Q: How does a binder grip a surface where positively charged arginines and lysines sit among oily phenylalanines and leucines, mostly along β-strands? That is the problem posed by this site on an IS630 family transposase from the Terrabacteria group.

The target sequence is: MEFFNLKTKQKVQIPDSELKKRRSVRTTSGGKRQERYAAIAVVHEGGKPLQLFKFINKETFDSLDVPETN

The starting nanobody is: QVQLQESGGGLVQPGGSLRLSCAASGYTFGFDFMNWVRQAPGEGREWVSGILWDTNETYYADSVKGRFTIARDNVKNTLYLLMDSLKSDDTAVYYCARGDGGTIDLSEFDYWGQGTQVTVSS

A: Such a surface offers charge pairing, nonpolar packing and backbone hydrogen bonds. Each candidate is compared with the template, meaning the best design so far. All structures and outcomes here are computed predictions, untested by experiment.

Q: What does Arg98→Ala, at the base of the binder's CDR3 loop, do?

A: It is predicted to bind far worse. Arg98 lies near the target's Arg36, so removing its charge might seem helpful, but the alanine candidate has no reliable pose. The long side chain may support the loop.

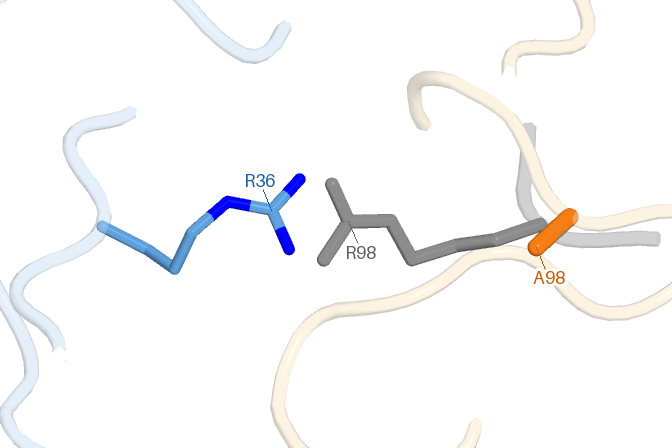
Arg98→Ala beside target Arg36, with the old side chain gray, the new one orange and the target blue. Only one of the repeated predictions is pictured each time, with dashes for its possible hydrogen bonds; the text follows the consensus of the predictions, so the two can differ.

Q: What about Phe31→Leu in CDR1 with Gly102→Tyr in CDR3?

A: The pair is inferior by the score. In the template, Phe31 nestles among target Arg22, Ser24, Ala38, Phe53 and Phe55, while Gly102 forms a backbone hydrogen bond with target Phe53. The candidate cannot be placed with confidence, and neither mutation can be blamed alone.

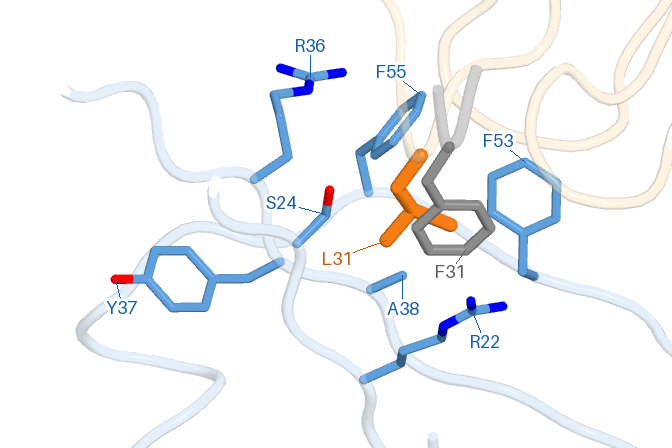
Phe31→Leu among target Arg22, Ser24, Ala38, Phe53 and Phe55.

Q: And Gly99→Tyr with Thr103→Tyr, both in CDR3?

A: This candidate is predicted to bind worse. Gly99 only grazes target Arg36 and Phe55, and Thr103 rests on target Phe4. The added rings may crowd the loop, though their placement is too uncertain to tell.

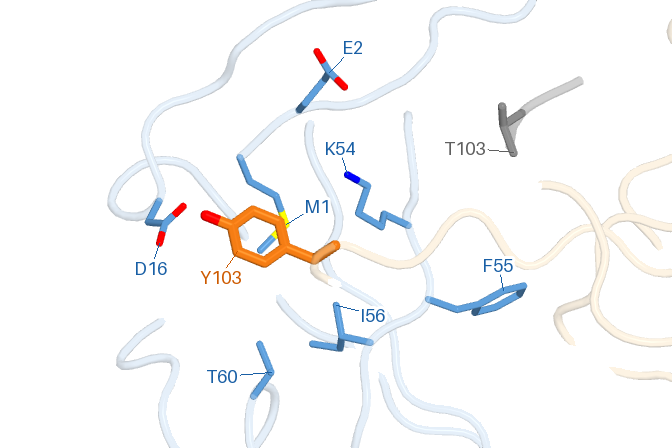
Thr103→Tyr laid onto the template's pose, near target Glu2, Lys54, Phe55 and Ile56.

Q: How does Thr28→Ser in CDR1 fare alongside Arg98→Trp?

A: It is about level by the score, so the template stays. The backbone hydrogen bond from binder position 28 moves from target Gln34 to Arg26, and Trp98 finds no stable partner. Elsewhere, gains such as binder Trp47 against target Lys9 accompany some lost CDR1 packing. Since tryptophan is tolerated here while alanine alone is not, bulk at 98 may matter more than charge.

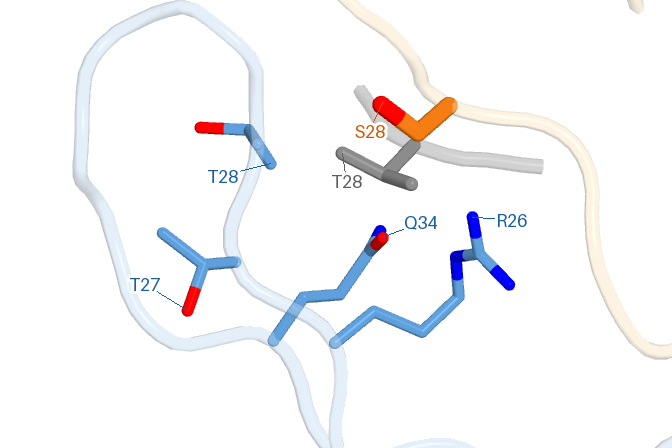
Thr28→Ser near target Arg26 and Gln34.

Q: What happens with Gly30→Asp in CDR1?

A: It is predicted to bind better and becomes the template. Glycine hardly reaches target Arg26, whereas aspartate lies against it, forms a salt bridge with it and hydrogen-bonds to target Ser24. A carboxylate plausibly suits this arginine-rich patch. Farther away, binder Asp105 gains a salt bridge to target Lys11.

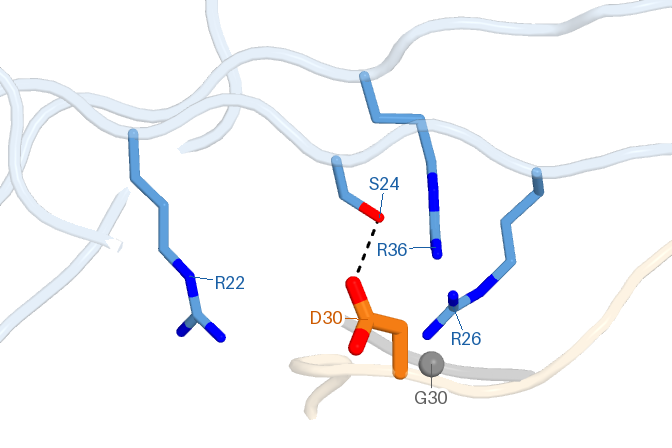
Gly30→Asp with target Arg22, Ser24, Arg26 and Arg36.

Q: What about Phe31→Gln together with Gly101→Met in CDR3?

A: That candidate is far inferior by the score, and its position on the target is unresolved. A polar amide replaces the well-surrounded Phe31 ring, and a long side chain replaces a glycine that skims target Phe53, Lys54 and Phe55. Either could be responsible.

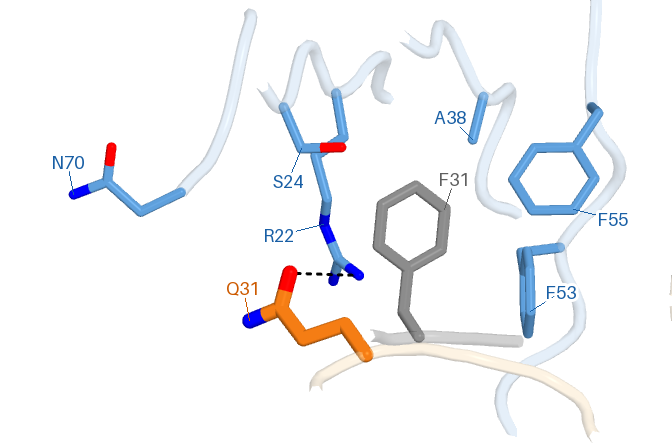
Phe31→Gln among target Arg22, Ser24, Ala38, Phe53 and Phe55.

Q: And Gly102→Ser on its own?

A: Serine is superior by the score and is carried forward with Asp30. The backbone pairing with target Phe53 survives, while the new side chain touches target Leu6 and Phe53 and adds its own hydrogen bond to the Phe53 backbone. A small hydroxyl group seems to fit neatly beside this strand.

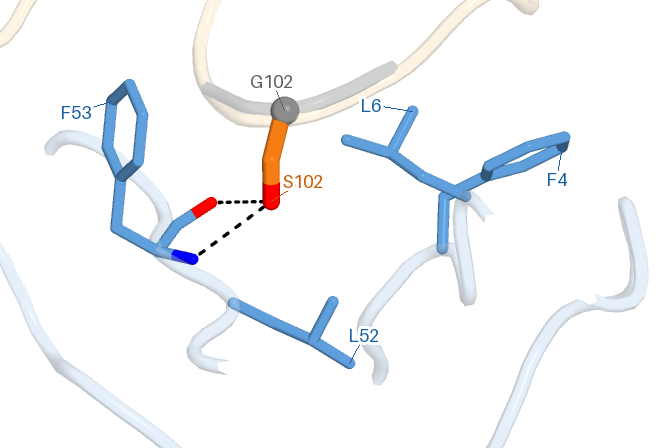
Gly102→Ser with target Phe4, Leu6, Leu52 and Phe53.

Q: What does Asp100→Leu do in the same loop?

A: Predicted binding is about the same, and Asp100 stays. Both residues hydrogen-bond to target Phe55 backbone to backbone, which probably explains why such different side chains are interchangeable.

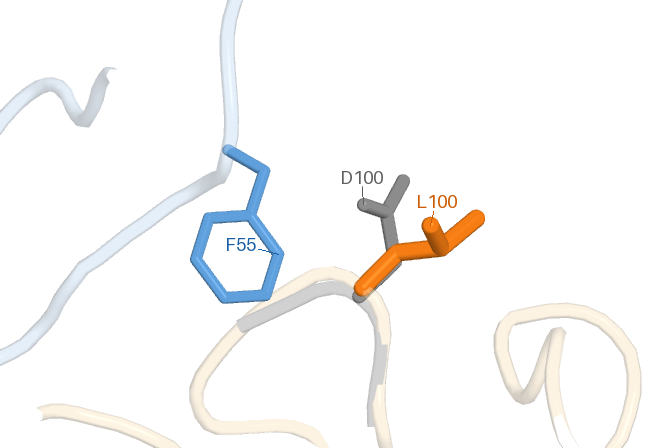
Asp100→Leu beside target Phe55.

Q: How about Ser102→Thr?

A: It is predicted to bind worse. Threonine keeps serine's hydrogen bonds and also reaches the target's Leu52, but neighbouring binder Thr103 loses contact with target Phe4. The extra methyl group may nudge the loop out of place.

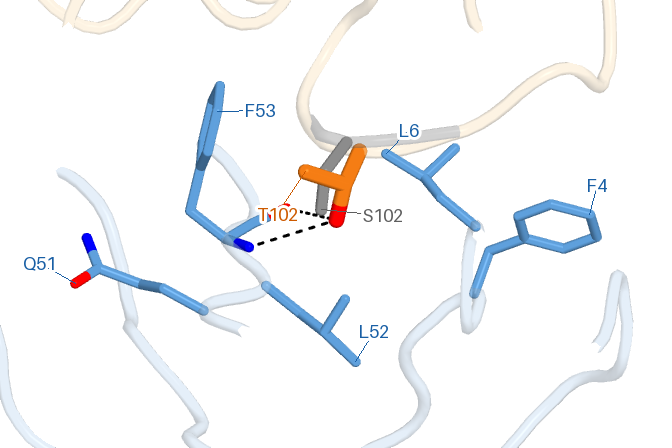
Ser102→Thr with target Phe4, Leu6, Leu52 and Phe53.

Q: And Ser102→Ile?

A: By the score, this is also inferior. Isoleucine reaches the target's Leu52 and preserves the backbone pairing, but has no hydroxyl to bond with target Phe53. The binder's Phe33 and its own Leu52 both lose their packing against that residue, suggesting that bulk here disturbs the surrounding fit.

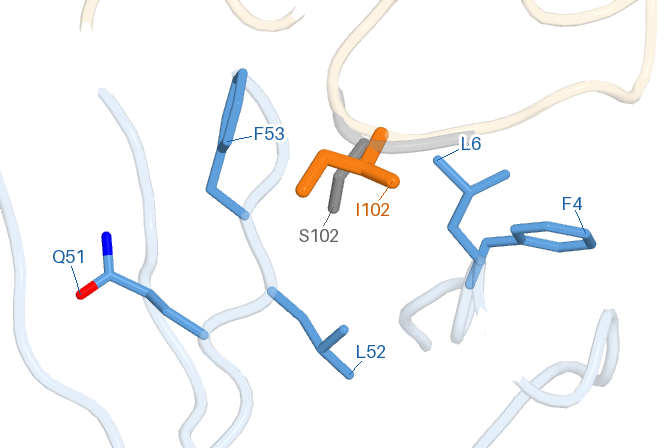
Ser102→Ile with target Phe4, Leu6, Leu52 and Phe53.

Q: Back in CDR1, what comes of Asp30→Thr?

A: The candidate is predicted to bind worse. In the current template, Asp30 forms salt bridges with target Arg26 and Arg36. Threonine still touches the first and hydrogen-bonds to the second, but gives up the charge pairing and the bond to target Ser24. Binder Asp100 also loses its backbone bond to target Phe55. The negative charge appears to matter.

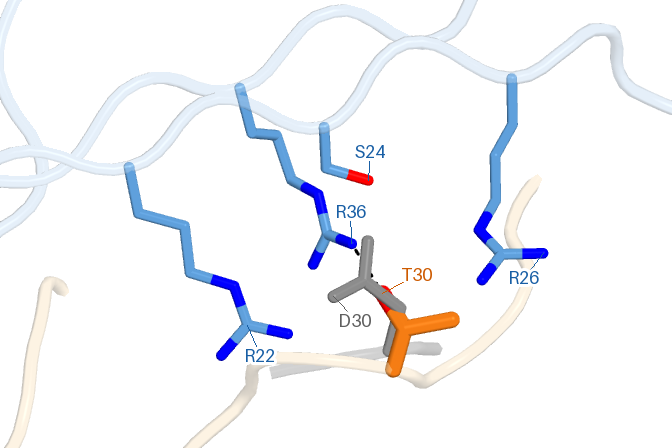
Asp30→Thr with target Arg22, Ser24, Arg26 and Arg36.

Q: What about Asp32→Glu in CDR1 with Asp54→Arg in CDR2?

A: Together they are superior by the score, and both enter the template. The longer Glu32 keeps the salt bridge to target Arg36 and adds packing against Arg36 and Phe55. Arg54 trades a salt bridge with target Arg22 for packing against it and a hydrogen bond to the backbone of target Asn70, despite the like charges of Arg22 and Arg26 nearby. Greater reach may outweigh that repulsion, but neither mutation can be credited separately.

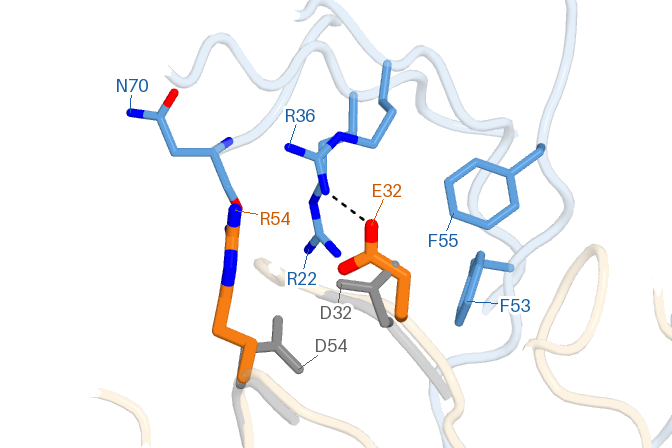
Asp32→Glu and Asp54→Arg with target Arg22, Arg36, Phe55 and Asn70.

Q: How do Arg54→Tyr and Arg98→Gln fare together?

A: They are predicted to bind far worse. Tyr54 gives up the arginine's contacts and merely brushes target Gln51. Arg98 leans on target Phe55 in this template, whereas Gln98 scarcely meets target Arg36. Lost packing at either position could contribute.

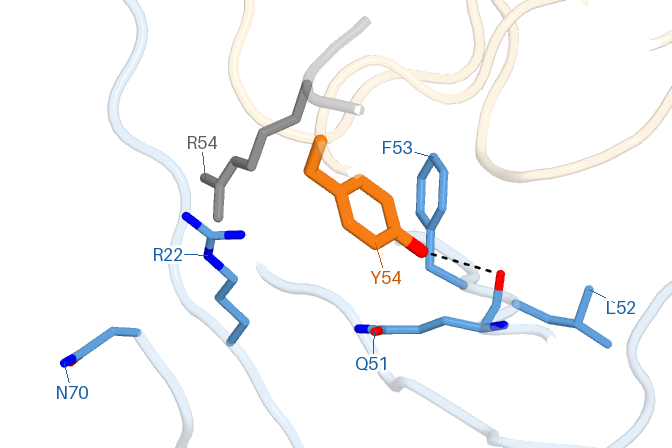
Arg54→Tyr near target Arg22, Gln51 and Asn70.

Q: What does Ser102→Tyr do?

A: It leaves the design far inferior by the score. Tyrosine retains the backbone pairing and contact with target Leu6 and Phe53, but serine's side-chain hydrogen bond disappears. Binder Phe31, Glu32 and Phe33 each lose some packing, as though the large ring pries CDR1 away.

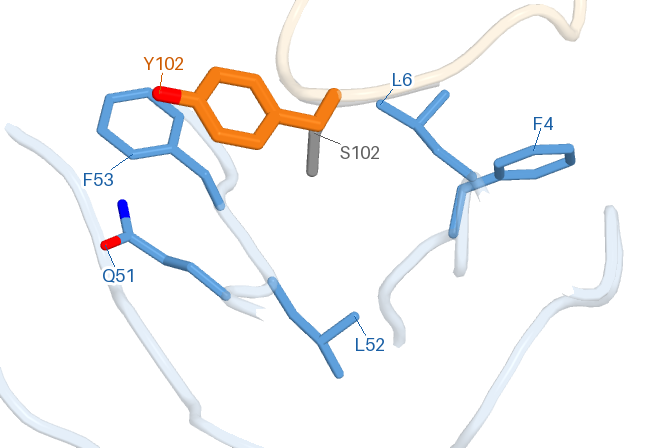
Ser102→Tyr with target Phe4, Leu6, Leu52 and Phe53.

Q: And Phe31→Ser with Thr103→Ser?

A: This pair is predicted to bind far worse. Ser103 still rests on target Phe4, but Ser31 makes only glancing contact where phenylalanine fills the space. That points toward the missing ring, although the mutations are not separated.

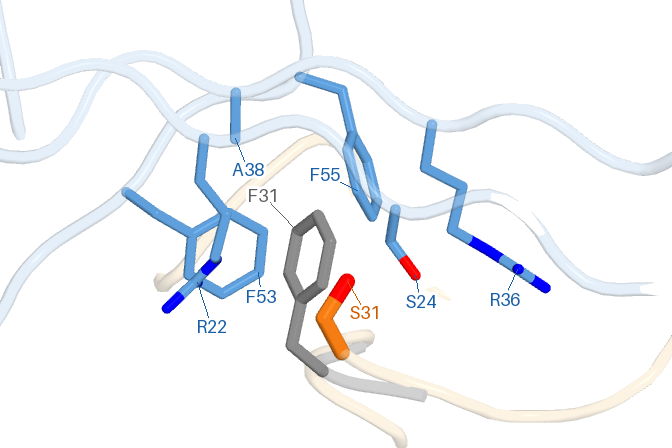
Phe31→Ser among target Arg22, Ser24, Ala38, Phe53 and Phe55.

Q: What about Gly101→Ile alone?

A: It is far inferior by the score. Isoleucine presses against target Lys54, which glycine only skims, but binder Asp105 and Glu108 lose their salt bridges to target Lys11. Glycine may permit a loop shape that a bulky residue cannot adopt.

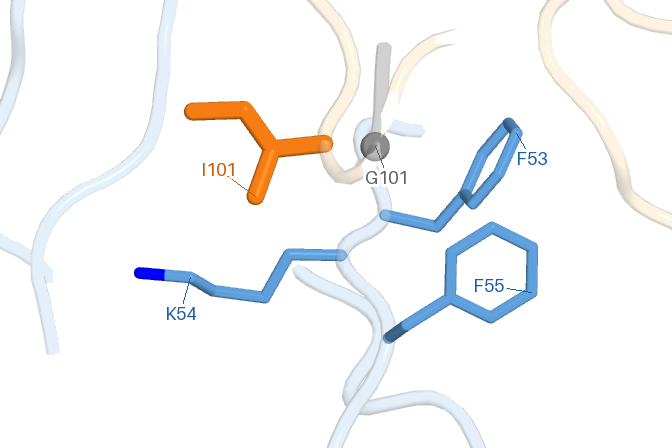
Gly101→Ile beside target Phe53, Lys54 and Phe55.

Q: Which design ranks highest overall?

A: The one carrying Gly30→Asp, Asp32→Glu, Asp54→Arg and Gly102→Ser. It is predicted to bind far better than the starting nanobody, with a confidently modelled interface.

Its sequence is: QVQLQESGGGLVQPGGSLRLSCAASGYTFDFEFMNWVRQAPGEGREWVSGILWRTNETYYADSVKGRFTIARDNVKNTLYLLMDSLKSDDTAVYYCARGDGSTIDLSEFDYWGQGTQVTVSS

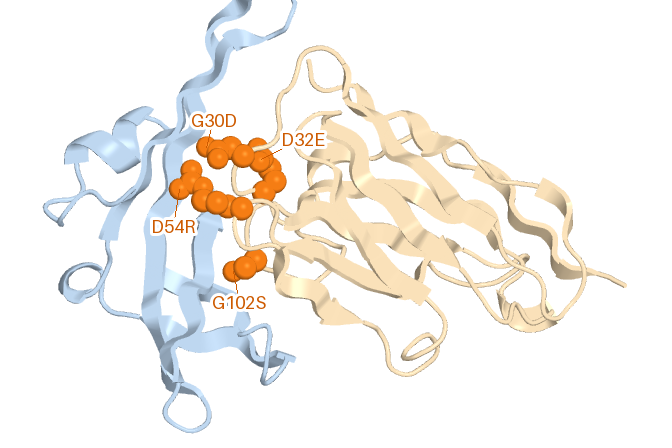
The whole final complex, with the target pale blue, the binder pale orange and side chains that differ from the start as orange spheres.

Q: What does this target want from a binder?

A: In CDR1, the predictions favor aromatic Phe31 against target Phe53 and Phe55, flanked by acidic residues at 30 and 32 that pair with target Arg26 and Arg36. Glu32 and the CDR2 residue Arg54 are supported only as a pair.

In CDR3, they favor a large residue at 98, glycine at 101 and serine at 102, with the backbones of 100 and 102 bonding to target Phe55 and Phe53. Binder Thr103 and Ile104 cover target Phe4, while the acidic Asp105 and Glu108 meet target Lys11.

The changes to avoid are removing the charge at 30, shrinking 98, enlarging 101, going beyond serine's size at 102 and, judging from paired mutations, losing the ring at 31. An added contact is a poor bargain when it costs the rest of the interface its fit.